The surface that this nanobody covered on its target, a MobA/VirD2-like nuclease domain-containing protein from Enterobacterales, ran from a helix across a neighbouring strand and loop to the N-terminal end. It had a hydrophobic middle and charged edges. Every structure and outcome here is a computed prediction, and none rests on a binding measurement.

Target sequence: MKGMQKIKRGKSFAGVAQYALKPGAHHKCDPVVIGGNMLGDSALELVAEFDRSKQLRPDVQKPIWHNSLRLPQGESLTNEQWKRIADDYMKRMGFGDTHLRCYVLHDDQAGQHIHIIVVV

Starting nanobody: QVQLVESGGGLVRPGGSLRLSCAASGSEHEFFMRGWYRQAPGKQRELVARIFGVDIINYADSVKGRFTISRDNAKNAVYLQMNSLKPEDTAVYYCNAGDFFGDGWDYWGQGTQVTVSS

Predicted starting complex, target first:
Amino acid sequence: MKGMQKIKRGKSFAGVAQYALKPGAHHKCDPVVIGGNMLGDSALELVAEFDRSKQLRPDVQKPIWHNSLRLPQGESLTNEQWKRIADDYMKRMGFGDTHLRCYVLHDDQAGQHIHIIVVV
Amino acid sequence: QVQLVESGGGLVRPGGSLRLSCAASGSEHEFFMRGWYRQAPGKQRELVARIFGVDIINYADSVKGRFTISRDNAKNAVYLQMNSLKPEDTAVYYCNAGDFFGDGWDYWGQGTQVTVSS
């Protein structure tokens, strides 16, 4: 089903970030970080940022939540529109401002979608 | 069970106006995404207008400046105000509702005919 949540089982942050930012042969352009509250815009930078945050509370387990939001085929939005949608979605899902998150935009033959990666 | 019911279609002369309404029933769920599509005979169905959340709106180029989508969450309804209608706007108009998550985001109405003819 279009728009269905995609939950990644047993994934590390590094695995999810690398998956979301991996270039694909079917993409119009490379995946790009368009929003969130993390500073990195590559998988390596995001992983480093996550690792630094984990060192602050090493005894606390921080599960990774991953979802993708897909537009119907033939539709598109600007990066700013996507950022506003993802921010609103995070509020609807009940995530607070302090949960680390990044939004990665994909544009492939099935249409545009974003990956929302959240450190719970 | 969710049902979308369109109304407001009809026959109108070029330059006229119509207002389409779409009511959602069978759920108190507020859909994040609401939209209008149309399909003329022999053509593929195309997006007319879509609204995400409160105020993020996307229009087809062919209707910009003439059509306005709006929603009323208290009534669980979405509207399409169609002004300056042209013969090429003749089509069956479908409303659409969904969310970006779960199985329920892709609901469609039965359609309402709009005919623009002199």

Numbering runs sequentially along each chain, without an antibody scheme. At the start, binder F32, F52, I56 and F100 gathered around target I85, while binder R50 and D55 formed salt bridges with target E75 and R84. A script chose the replacements, applying each set to the best binder so far, the incumbent.

The first trial, F32→D, R50→H and W105→Q, was far inferior by the score and gave no reliable pose. Lost packing on the target's helix and P72, or the missing arginine opposite its E75, could each have contributed.

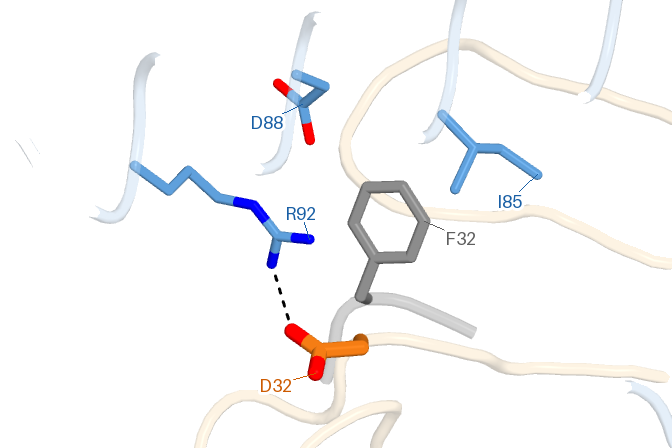
F32→D beside target I85, D88 and R92, with the old side chain gray, the new one orange and the target's residues blue. These views use one predicted model apiece and draw its polar contacts as dashes; the text goes by what most predictions agree on, which may be fewer bonds.

F52→S, D55→P and I57→V together also proved far inferior, and the binder could not be placed with confidence. Serine probably could not fill the space that F52 occupied against target L71, L77 and I85, and proline offered no charge for target R84.

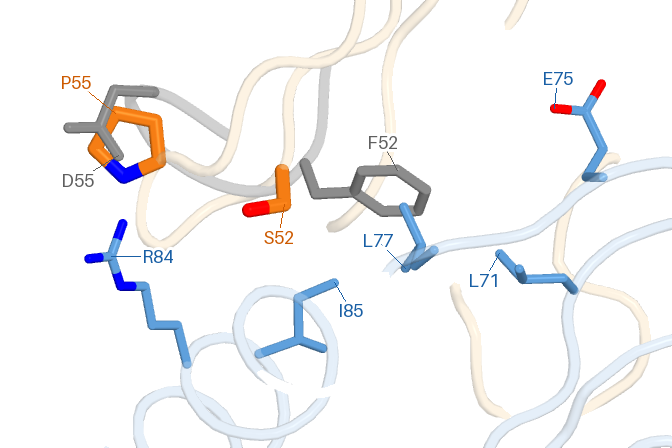
F52→S and D55→P with target L71, E75, L77, R84 and I85.

With F52→Y, V54→G and I56→V, the design was superior by the score and became the incumbent. Tyrosine kept the ring's hydrophobic contacts and added a hydrogen bond to target E75, plausibly suiting a greasy site with an acidic rim. Valine still met target Q81, R84 and I85, and glycine grazed the helix, although binder D55 lost its salt bridge. No replacement can take sole credit.

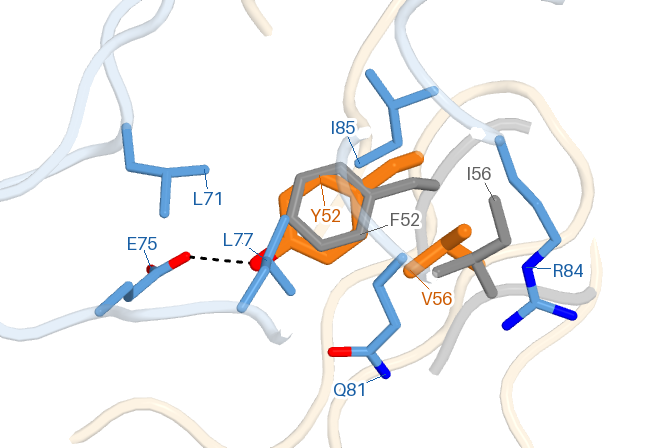
F52→Y and I56→V among target L71, E75, L77, Q81, R84 and I85.

Pairing Y52→L with D99→Y gave an inferior design. Leucine held on to target L77 and I85 but lost L71 and the bond to E75, while the tyrosine at 99 found no lasting partner.

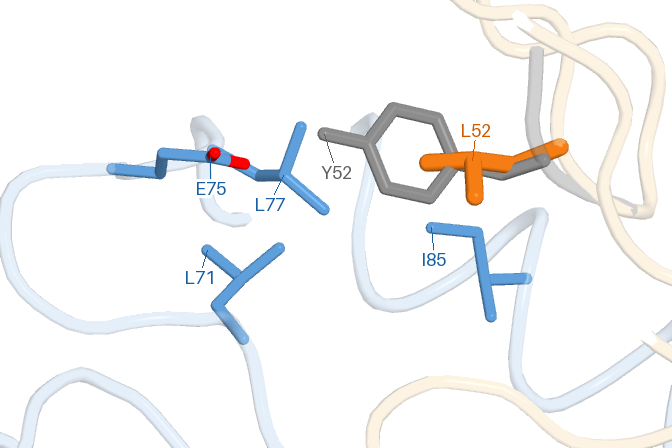
Y52→L near target L71, E75, L77 and I85.

G53→Y with D106→E was superior by the score, and both were carried forward. Where glycine had only brushed the helix, tyrosine lay against target I85, D88, Y89 and R92, and binder F32 traded target Y89 and R92 for L69 and W82. Position 106 made no stable contact either way, so the broad new ring was the likelier cause, though it was not tested alone.

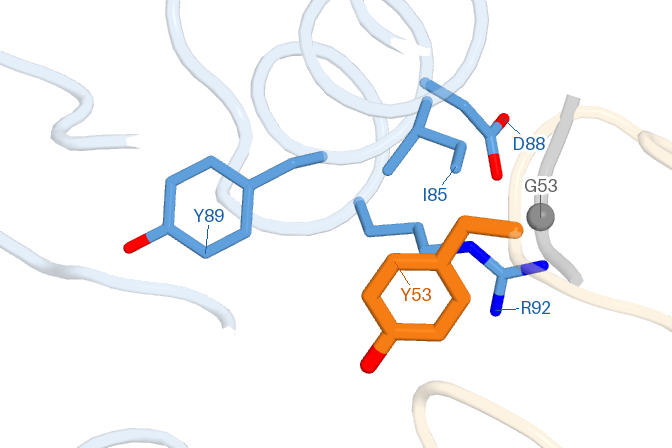
G53→Y against target I85, D88, Y89 and R92.

The single replacement G98→L came out far inferior. Leucine only skimmed target R70 and P72, while binder F32 lost target W82 and I85, and binder M33 lost P72. The added bulk in CDR3 may have disturbed the adjacent CDR1 loop.

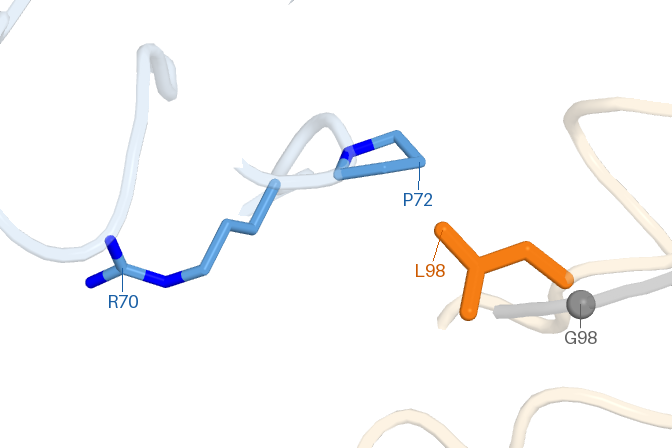
G98→L beside target R70 and P72.

Y52→K was likewise far inferior by the score, with no trustworthy pose. Lysine might in principle pair with target E75, but a flexible, charged chain was probably a poor substitute for a ring among target L71, L77 and I85.

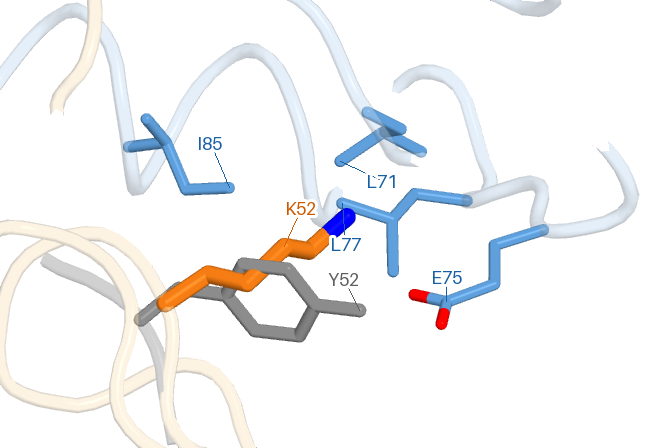
Y52→K laid onto the earlier pose, with target L71, E75, L77 and I85.

A trial of M33→W, G54→T and F101→Q ended far inferior. In the incumbent, M33 rested on target P72, the G54 backbone hydrogen-bonded to target R84 and D88, and F101 lay against target K6, N67 and S68. The variant had no dependable pose to show which change mattered.

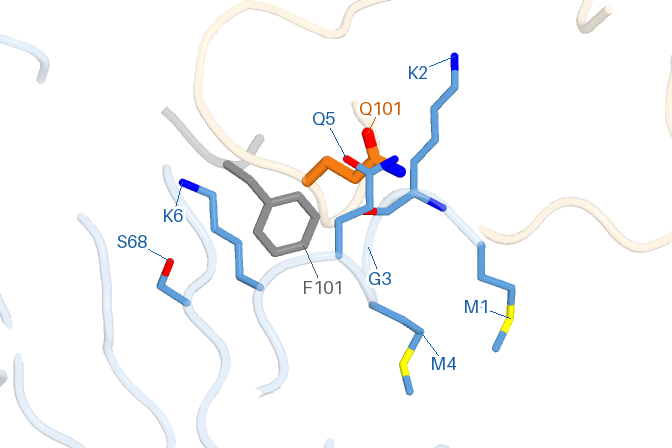
F101→Q laid onto the earlier pose, with target M1 through K6 and S68.

F32→L plus E106→Y was far inferior as well. Phenylalanine had reached target L69, L71, W82 and I85, whereas leucine met only Y89, and binder Y53 lost its hold on I85. Since Y106 scarcely reached target P72, poorer hydrophobic packing seemed the likelier explanation.

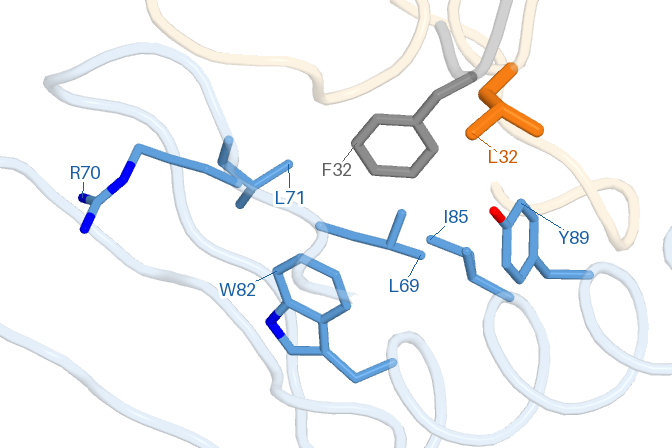
F32→L among target L69, L71, W82, I85 and Y89.

By the score, Y52→N with D55→Y was far inferior, and no convincing pose emerged. D55 had been only loosely touching target R84, so suspicion fell mainly on exchanging the well-packed ring at 52 for a small amide.

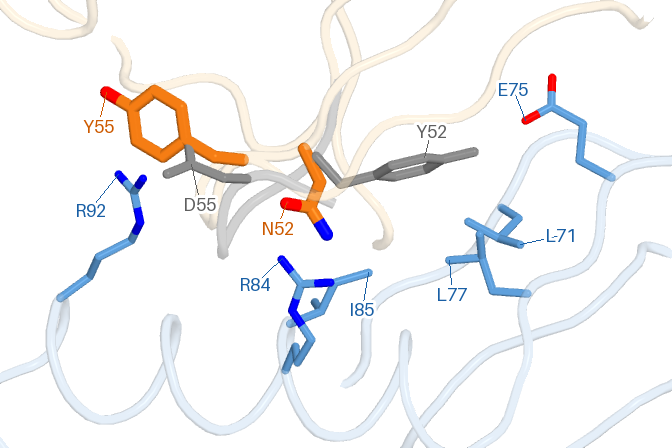
Y52→N and D55→Y laid onto the earlier pose, with target L71, E75, L77, R84 and I85.

D99→P was about level with the incumbent and was not kept. Aspartate had no persistent contact and proline just grazed target L69, consistent with a position that contributed little.

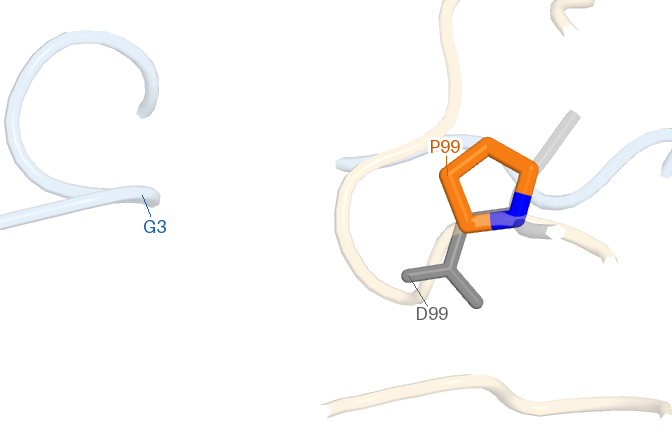
D99→P shown with target G3.

G54→Y alone was inferior by the score. The backbone bonds to target R84 and D88 gave way to packing on R92, the pose shifted, and binder E30 lost its salt bridge to R92. Glycine's small size may have been what let the loop approach the helix closely.

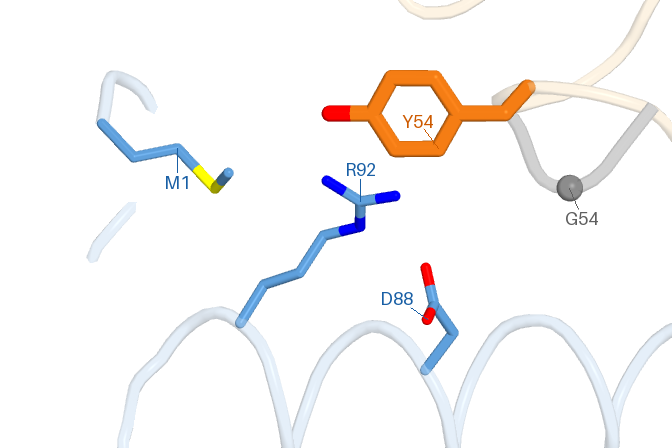
G54→Y with target M1, D88 and R92, the old binder laid onto the new pose.

Combining Y53→N, D55→Y and F101→L left the design far inferior. In a shifted pose, asparagine offered a hydrogen bond to target R92 in place of broad contact with the helix, Y55 leaned on target R84, and leucine moved to target G3 and M4. Losing the ring at 53 was a plausible cause, though not an isolated one.

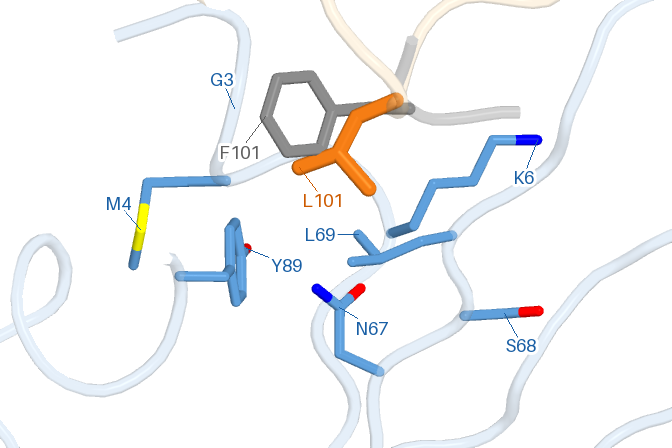
F101→L with target G3, M4, K6, N67 and S68, the old binder laid onto the new pose.

Y52→N with D55→Q was far inferior by the score and could not be posed reliably. Asparagine at 52 had now given this result with two different partners at 55, strengthening the inference that the missing ring was responsible.

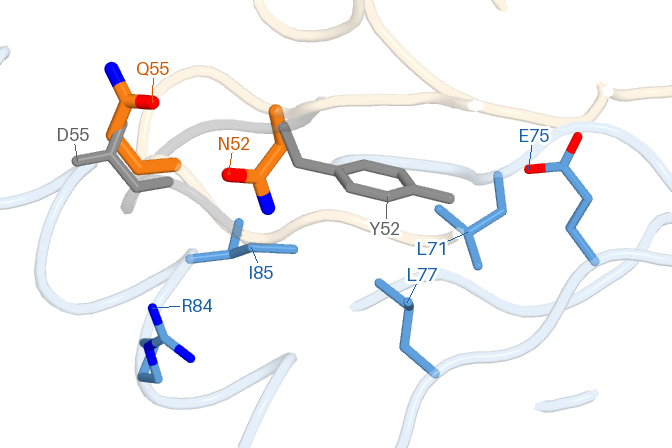
Y52→N and D55→Q laid onto the earlier pose, with target L71, E75, L77, R84 and I85.

F100→Q proved superior and became the incumbent. Phenylalanine had by then been making only glancing contact with target S68, L69 and R70. Glutamine formed backbone hydrogen bonds with target N67 and Y89 and packed against M93, while binder F101 gained a backbone bond to target K6. Binder E30 switched its salt bridge from target R92 to K2. A slimmer, polar residue apparently let CDR3 settle better, even though binder F32 lost target W82 and I85.

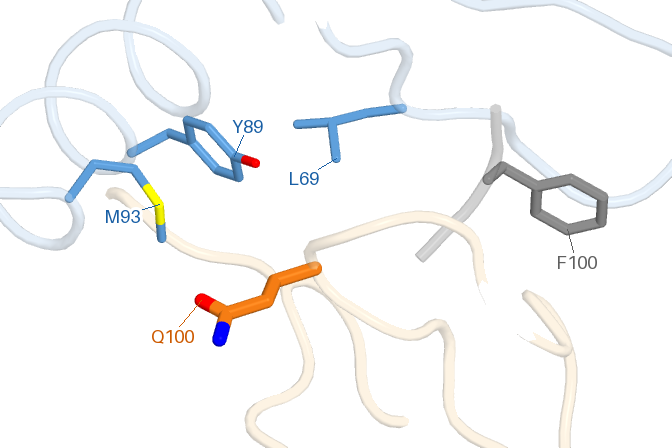
F100→Q with target L69, Y89 and M93, the old binder laid onto the new pose.

F32→Y with Q100→S was inferior by the score. Tyrosine kept target L69 and added packing and a hydrogen bond to the backbone of target R70. Serine preserved the bonds to target N67 and Y89 but rested on Y89 instead of M93. These contacts did not clearly explain the decline.

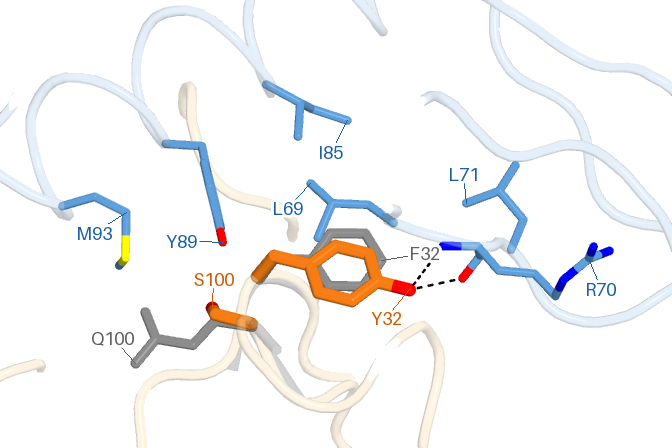
Q100→S and F32→Y with target L69, R70, Y89 and M93.

The best design overall was the one produced by F100→Q, which also carried F52→Y, G53→Y, V54→G, I56→V and D106→E. It was far superior to the start by the score, and its interface was predicted with confidence.

Final nanobody: QVQLVESGGGLVRPGGSLRLSCAASGSEHEFFMRGWYRQAPGKQRELVARIYYGDVINYADSVKGRFTISRDNAKNAVYLQMNSLKPEDTAVYYCNAGDQFGDGWEYWGQGTQVTVSS

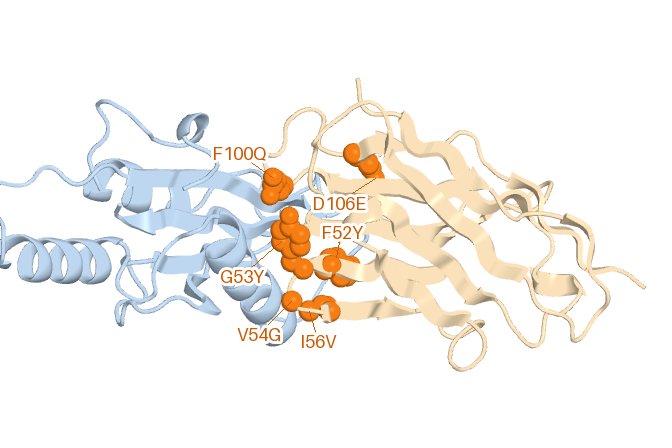
The final complex, with the target pale blue, the binder pale orange and side chains that differ from the start as orange spheres.

The predictions favored a binder that covered the target's helix with CDR2. That meant an aromatic ring at 52 against target L77 and I85, tyrosine at 53 spanning I85 to R92, glycine at 54 with its backbone bonded to R84 and D88, and a compact hydrophobic residue at 56. The bond from Y52 to target E75 was absent from the final model, where binder Y37 and R50 still engaged that acid.

Elsewhere on the binder, they favored glutamine at 100, reaching target N67, Y89 and M93, with phenylalanine retained at 32 against target L69 and at 101 against the N-terminal end, although those two rings were only changed alongside other positions. The things to avoid, by these predictions, were bulky residues in place of the glycines at 54 and 98, and small, aliphatic or charged substitutes for the ring at 52.